The target is a bacterial GCN5-related N-acetyltransferase.

Target sequence: MMEWHWLPFQELSTVQLYAAMQLRQRVFVLEQTCVFQDADGIDLHSWHGLGYLPNGELGAYARIVPPGQAFHLPSIGRVVTAPELRGKSAGYELMQQAMAQTARLFPGHDVKIGAQAHLQRFYSRFGFQPVGELYDEDGISHIHMIAPAAP

Starting minibinder: QSPEQKKFDEVYNSLKEAIEIAGKLGDKELFRKAISKFYEYYFGLSLEEVKNIKNPKEFFLFFPGKEFYELAYEVGKKVGDEELAKIFEKVLQ

Structure prediction before any mutation:
């Protein structure tokens, strides 16, 4: 439903970068009131997934982090959808795109994420299973999860 | 659209409709059942777990949007479910 672009940091236009950061701040800072260093330097080494609506607005975003930055495994993070898209499986489409692109970039690798604990059921639909214990990060409960490499 | 994506949307619309009907009928039991099924299906959470969430805004990340919470709040108030209405009020602030 959305038009997807997956770009390494160096290939983002300034407008694309701004749109990605704007959406992340809208969800994490404004909606969730989470105070943290969102722009954490990992963006510089990542592939940025931009899902555009037909009207040209950014509807969904995620980043793919290469092995050795966040974890020894490749990771998917900063997964967000625009509030007006919720209730229309936009998050499902985003994760399908991110998993497919991660498999293209890092074939044969399991994928690791740090998930908000209440989203475990959602991520399990993509093969993720919890590993380790719950931990608190910036006032939000989290758990690590690993999905096996695509066959 | 995959069958899984289609099912995701169909369940959401069915549960949203059940909440609307509960509001029209003033049916607290139907309201609680619909909300319970919503959280169980999408989050794997019981109503007890939902009531104990420290930061209800955690539910804003993917699903559902503000429109759903506005409906749930209004119906919760109408059917007299003060406990759930307070949770949705905190989400909406």
């Amino acid at each position: 439903m959305m038009e997807w672009h997956w770009l390494p940091f160096q290939e983002l236009s300034t407008v694309q970068l701004y749109a990605a950061m704007q959406l992340r701040q809208r969800v994490f800072v404004l909606e969730q009131t989470c105070v943290f260093q969102d722009a954490d330097g990992i963006d510089l080494h990542s592939w940025h997934g931009l899902g555009y609506l037909p009207n040209g607005e950014l509807g969904a975003y995620a980043r793919i982090v290469p092995p050795g930055q966040a974890f020894h495994l490749p990771s998917i993070g900063r997964v967000v959808t625009a509030p007006e898209l919720r209730g229309k499986s936009a998050g499902y489409e985003l994760m399908q795109q991110a998993m497919a692109q991660t498999a293209r970039l890092f074939p044969g690798h399991d994928v690791k994420i740090g998930a908000q604990a209440h989203l475990q059921r959602f991520y399990s639909r993509f093969g993720f299973q919890p590993v380790g214990e719950l931990y608190d990060e910036d006032g939000i409960s989290h758990i690590h999860m690993i999905a096996p490499a695509a066959p | 659209q995959s069958p899984e994506q289609k099912k995701f949307d169909e369940v959401y619309n069915s549960l949203k409709e059940a909440i609307e009907i509960a509001g029209k009928l003033g049916d607290k039991e139907l309201f609680r059942k619909a909300i319970s099924k919503f959280y169980e299906y999408y989050f794997g959470l019981s109503l007890e777990e939902v009531k104990n969430i420290k930061n209800p805004k955690e539910f804003f990340l993917f699903f559902p949007g503000k429109e759903f919470y506005e409906l749930a709040y209004e119906v919760g108030k109408k059917v007299g479910d003060e406990e759930l209405a307070k949770i949705f009020e905190k989400v909406l602030q």

All structures and binding effects described here are computational predictions, with no experimental measurements behind them.

## Mutant 1

Phe59→Tyr + Leu61→Asn + Pro64→Ala + Gly65→Asn is expected to reduce affinity relative to the starting design. All four edits fall in one binder loop, where Phe59 rests against target His118 and Leu61 against target Phe28 and Leu119. Positions 64 and 65 only graze the surface. The mutant cannot be placed reliably on the target, but a polar asparagine seems a poor fit for leucine's greasy surroundings.

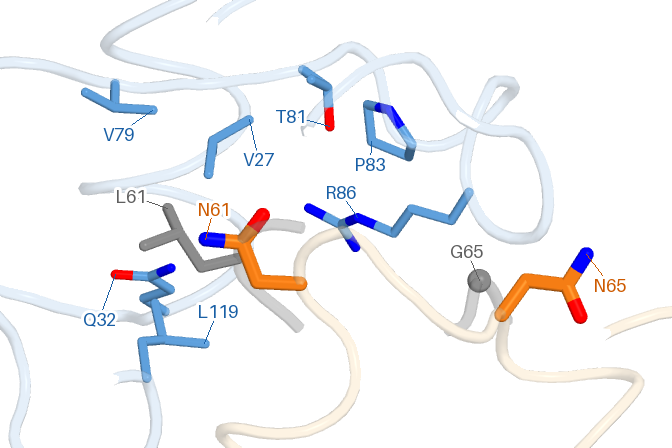
Leu61→Asn and Gly65→Asn near target Val79, Arg86 and Leu119, with old side chains gray, new ones orange and target residues blue. These views use one predicted model apiece and draw its polar contacts as dashes; only those that persist from model to model count as bonds in the text.

## Mutant 2

With Gln5→Asn + Phe8→Lys + Phe60→Tyr, predicted affinity decreases sharply. In the starting design, Gln5 and Phe8 of the binder's first helix lie against target Ser89, and the Phe60 backbone hydrogen-bonds to target Arg86. No dependable model of the new complex emerges. Shortening Gln5 and replacing a ring with a charge may loosen the helix.

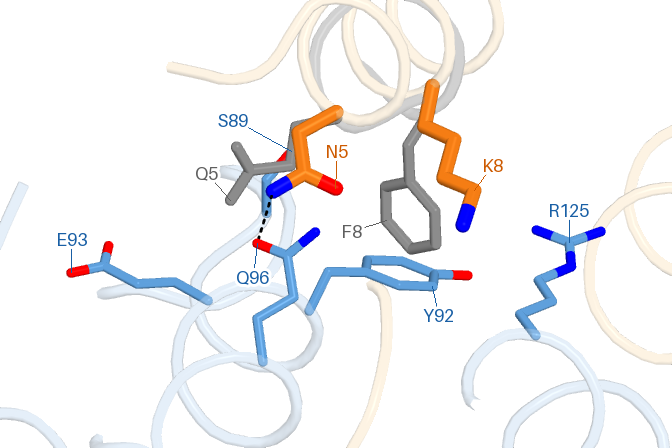
Gln5→Asn and Phe8→Lys beside target Ser89, Tyr92 and Arg125.

## Mutant 3

Gln5→Ile + Phe43→Glu + Pro64→Gln is predicted to weaken binding. Phe43, in the binder's second helix, normally covers target His118 and Leu119, where a carboxylate could be costly to bury. Isoleucine also removes the polar tip that Gln5 offers near target Ser89. With the new pose uncertain, both explanations are tentative.

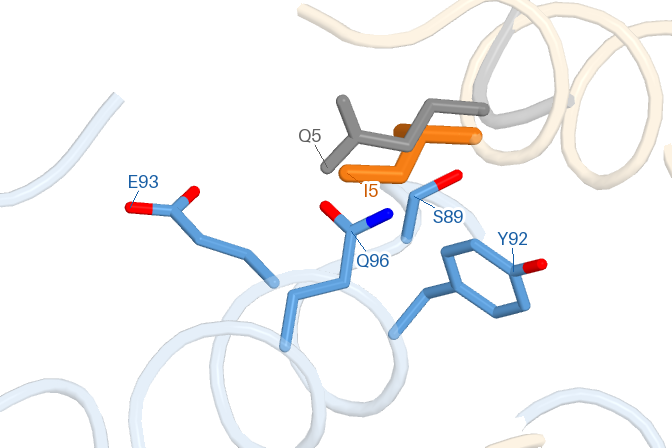
Gln5→Ile near target Ser89, Tyr92 and Glu93.

## Mutant 4

For Tyr12→Phe + Leu61→Val + Phe63→Leu, predicted binding is reduced, and the starting design remains the current lead. Binder Tyr12 and Phe63 both lean on target Gly87, while Leu61 reaches target Phe28 and Leu119. The mutant has no clear docking position. Every replacement is hydrophobic but smaller, which suggests that shape and reach matter as well as greasiness.

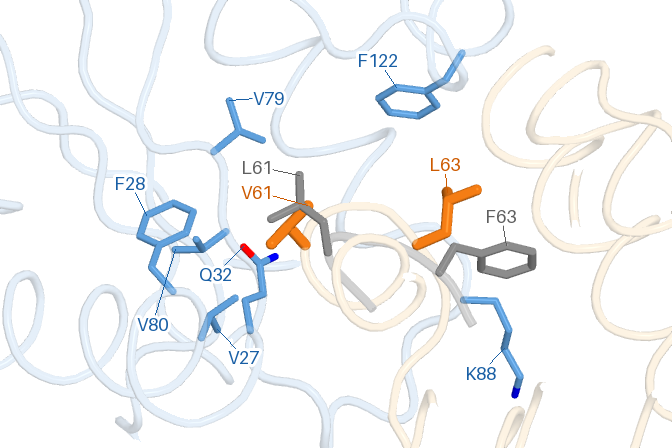
Leu61→Val and Phe63→Leu among target Phe28, Val79 and Phe122.

## Mutant 5

Ser2→Asn + Glu58→Ser + Pro64→Ala + Gly65→Pro is expected to enhance affinity greatly, and all four edits carry forward into the current lead. Glu58 lay against target His118 and Ile140, bonding to the histidine through its backbone. Ser58 uses its small hydroxyl side chain to hydrogen-bond to His118. Pro65 settles against target Arg86, which glycine only brushed, and may stiffen the loop. Asn2 and Ala64 stay peripheral.

Elsewhere, binder Glu4 gains a hydrogen bond to target Tyr92, binder Lys54 forms a salt bridge with target Asp136, and binder Asn55 meets target Ile140. Binder Phe62 gives up contact with target Tyr123. The interface adjusts broadly, and no single edit can take the credit.

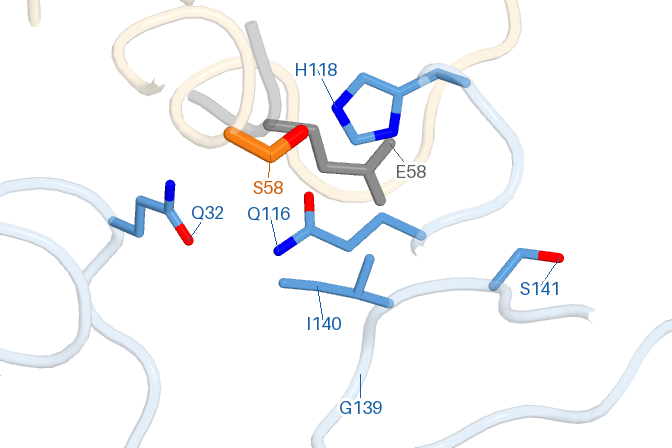
Glu58→Ser beside target His118 and Ile140.

## Mutant 6

Gln5→Glu + Phe43→Tyr + Phe59→Leu is predicted to weaken binding considerably. Glu5 still sits against target Ser89 and Tyr92 but lacks glutamine's hydrogen bond to the serine. Leu59 hardly reaches target His118, where phenylalanine fitted closely, while Tyr43 preserves the old contacts. The hydrogen bond from binder Glu4 to target Tyr92 also disappears, as does the one from the binder's Leu61 backbone to target Thr81. The edits at 5 and 59 are the likelier causes.

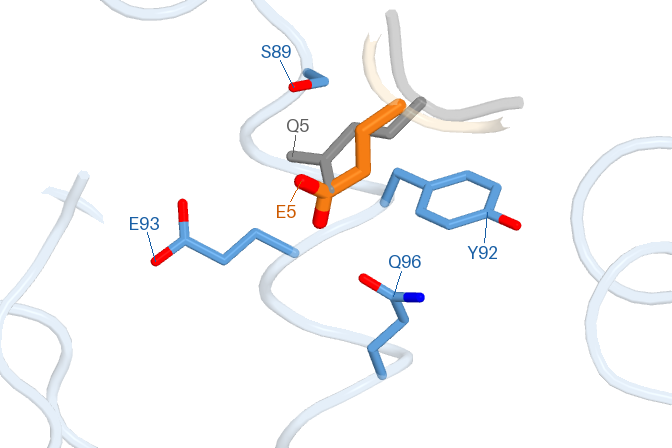
Gln5→Glu near target Ser89, Tyr92 and Glu93.

## Mutant 7

Predicted affinity decreases steeply with Gln5→Ala + Phe8→Asn + Ala64→His. In the current lead, binder Phe8 spans target Ser89, Tyr92, Phe122 and Arg125, a broad patch that asparagine is probably too small and polar to cover. Alanine cannot reproduce Gln5's hydrogen bond either. Position 64 had little contact to lose, though the unresolved pose leaves histidine's effect unknown.

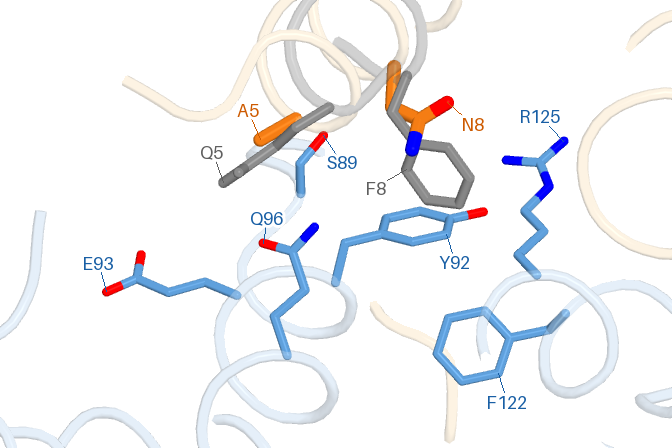
Phe8→Asn and Gln5→Ala facing target Ser89, Tyr92, Phe122 and Arg125.

## Mutant 8

Gly44→Thr + Ser58→Asn + Phe63→Arg is expected to reduce affinity substantially. Binder Phe63 nestles against target Leu119 and Phe122 while its backbone bonds to that of target Gly87. Arginine would bring a charge into this hydrophobic spot, and Asn58 may not match serine's bond to target His118. Gly44 only skimmed target Arg121. The model offers no trustworthy pose to test these ideas.

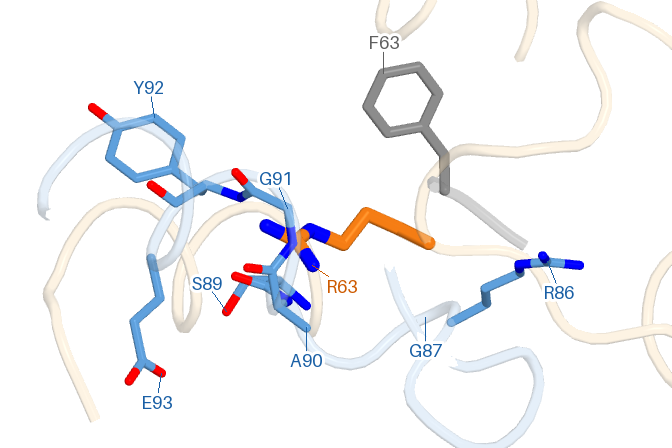
Phe63→Arg laid onto the earlier design's pose, near target Arg86, Gly87 and Ser89.

## Mutant 9

Asn2→Ser + Ile53→Lys + Asn55→Ala + Phe60→Lys brings a large drop in predicted affinity. Ala55 loses asparagine's contact with target Ile140, Lys53 finds no lasting partner, and Ser2 remains marginal. Lys60 still touches target Glu31, but the backbone bond to target Arg86 is gone. Binder Tyr41 gains contact with target Arg125, yet binder Glu4 and Lys54 lose their salt bridges to target Arg125 and Asp136. Placing a lysine beside a glutamate apparently does not make up for these losses.

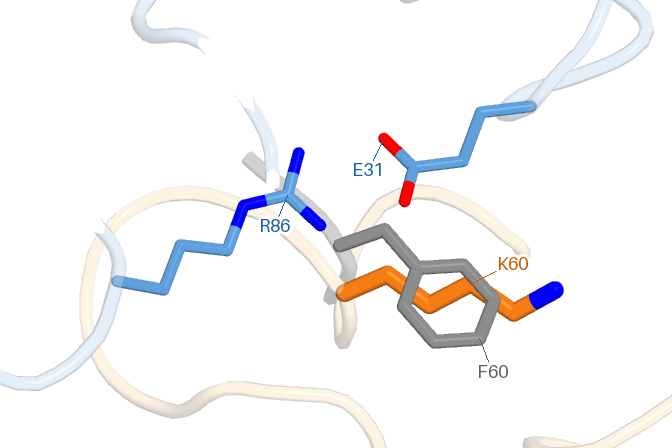
Phe60→Lys beside target Glu31 and Arg86.

## Mutant 10

With Asp9→Arg + Phe43→Tyr + Ile53→Leu, predicted binding is improved, and this mutant becomes the current lead. Arg9, in the binder's first helix, keeps contact with target Lys88 but surrenders aspartate's hydrogen bonds to target Ser89. Tyr43 covers target His118 and Leu119 as before, and Leu53 makes no persistent contact. Binder Gln5 now reaches target Glu93, while binder Leu61 leaves target Leu119.

These contacts do not readily explain the gain. Tyr43 does appear tolerated, which points further toward the other edits in mutant 6.

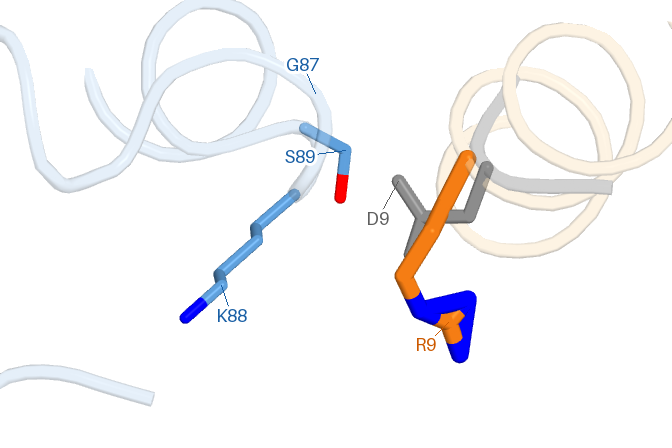
Asp9→Arg next to target Gly87, Lys88 and Ser89.

## Mutant 11

Tyr41→Gly + Gly44→Ala + Lys57→Glu + Phe62→Tyr is predicted to weaken binding severely. Binder Phe62 fills a largely hydrophobic pocket formed by target Val79, Thr81, Gly91, Leu119 and Phe122, which may have no room for a hydroxyl. Gly41 removes the ring lying on target Arg125 and could fray the binder's second helix. Glu57 reverses a charge beside target Gln32. How the mutant would dock is unclear.

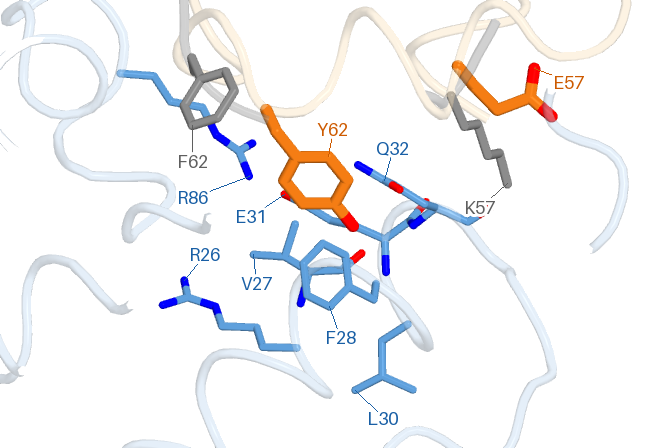
Phe62→Tyr and Lys57→Glu laid onto the earlier design's pose, with target Phe28, Glu31 and Gln32.

## Mutant 12

After Asn2→His + Glu40→Gln + Phe60→Ile, predicted binding is much reduced. His2 has no stable contact, and Gln40 retains the backbone bond to target Arg121. Ile60 keeps its backbone bond to target Arg86 but loses both the bond to target Gln32 and phenylalanine's contact with target Glu31.

Binder Leu61 picks up that Glu31 contact while losing its bond to target Thr81, and binder Asn55 leaves target Ile140. The ring at 60 may therefore help position the whole loop.

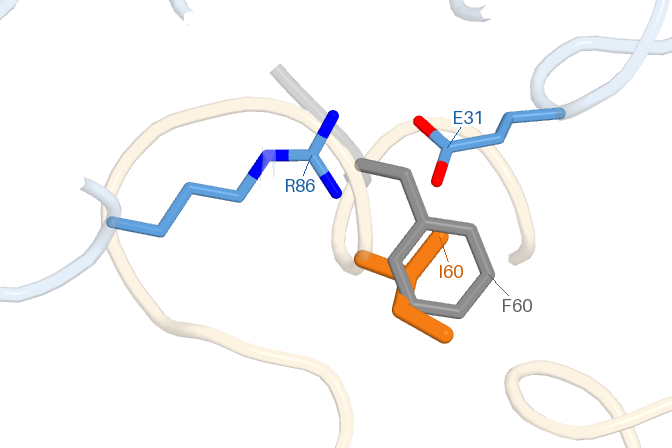
Phe60→Ile beside target Glu31 and Arg86.

## Mutant 13

Gln5→Gly + Tyr41→Arg + Asn55→Asp + Lys57→Tyr is expected to reduce affinity markedly. Glycine strips away the side chain that meets target Ser89, Tyr92 and Glu93. Arg41 would put a positive charge near target Arg121 and Arg125, and the loop edits alter residues touching target Ile140 and Gln32. Lost contact and repulsion are plausible causes, but no convincing pose confirms them.

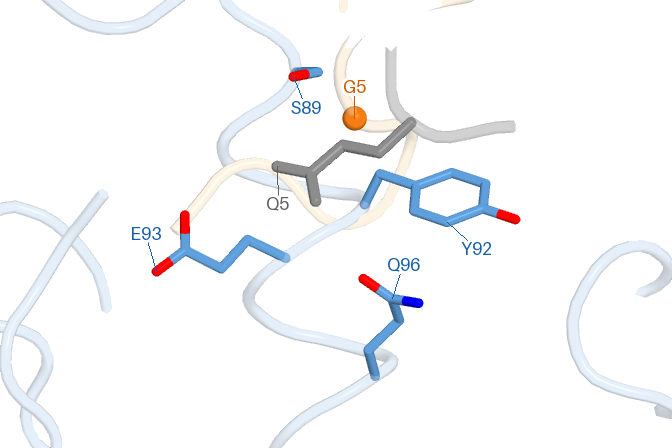
Gln5→Gly laid onto the earlier design's pose, near target Ser89, Tyr92 and Glu93.

## Mutant 14

Predicted affinity decreases heavily for Gln5→Glu + Tyr12→Ala + Lys57→Gln + Phe62→Val. Valine would probably underfill the pocket between target Val79 and Phe122, and alanine removes the ring resting on target Gly87. Glu5 brings a like charge close to target Glu93, while Gln57 shortens the side chain against target Gln32. The complex cannot be modelled with confidence, so the blame cannot be divided.

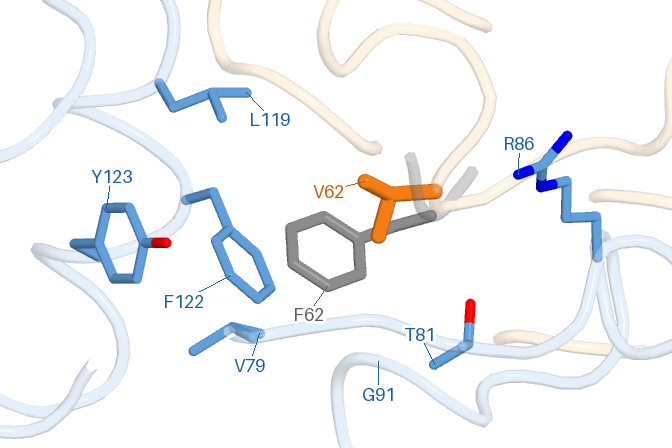
Phe62→Val amid target Val79, Thr81, Leu119 and Phe122.

## Mutant 15

Tyr41→Trp + Asn55→Met + Phe60→Ser + Phe63→Ser is predicted to weaken binding by a wide margin. The serines remove the binder rings that cover target Glu31, Leu119 and Phe122. Bulkier residues at 41 and 55, which face target Arg125 and Ile140, do not appear to compensate. The binding mode is uncertain, but lost aromatic surface is a reasonable explanation.

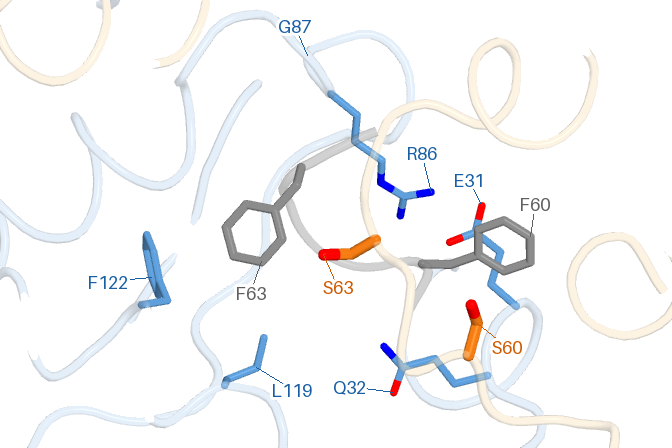
Phe63→Ser and Phe60→Ser laid onto the earlier design's pose, near target Glu31, Leu119 and Phe122.

## What the predictions favor

The best design overall is mutant 10, combining Ser2→Asn + Asp9→Arg + Phe43→Tyr + Ile53→Leu + Glu58→Ser + Pro64→Ala + Gly65→Pro. Its interface is modelled confidently, and its predicted binding is much stronger than that of the starting design.

Final sequence: QNPEQKKFREVYNSLKEAIEIAGKLGDKELFRKAISKFYEYYYGLSLEEVKNLKNPKSFFLFFAPKEFYELAYEVGKKVGDEELAKIFEKVLQ

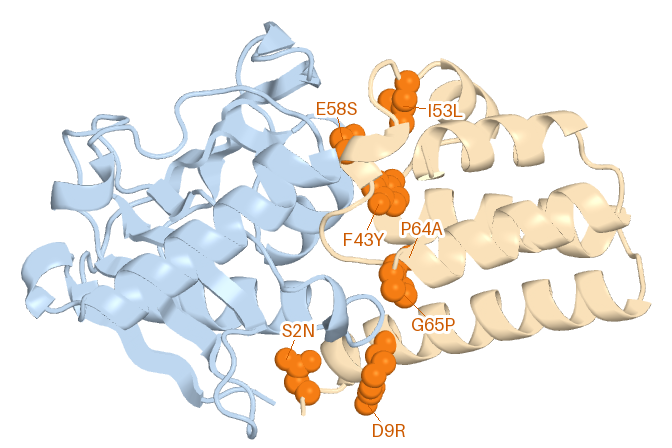
The whole final complex, with the target pale blue, the binder pale orange and side chains that differ from the start shown as orange spheres.

Because edits always came in groups, preferences at single positions are inferences. The predictions favor an aromatic binder loop: Phe62 and Phe63 against target Leu119 and Phe122, Phe59 on target His118, and Phe60 on target Glu31. Leucine suits position 61, and the loop's backbone bonds to target Gln32, Thr81, Arg86 and Gly87. The best design flanks this stretch with a small hydrogen-bonding serine at 58 and a proline at 65.

On the binder's first helix, the predictions favor neutral, polar Gln5 at target Ser89, with rings at 8 and 12 against target Tyr92 and Gly87. The second helix offers Tyr41 to target Arg125 and accepts phenylalanine or tyrosine at 43.

The changes to avoid are shrinking or charging these rings, replacing Gln5, and disturbing the loop's backbone hydrogen bonds. For this target, the predictions favor keeping the aromatic core intact and refining its edges.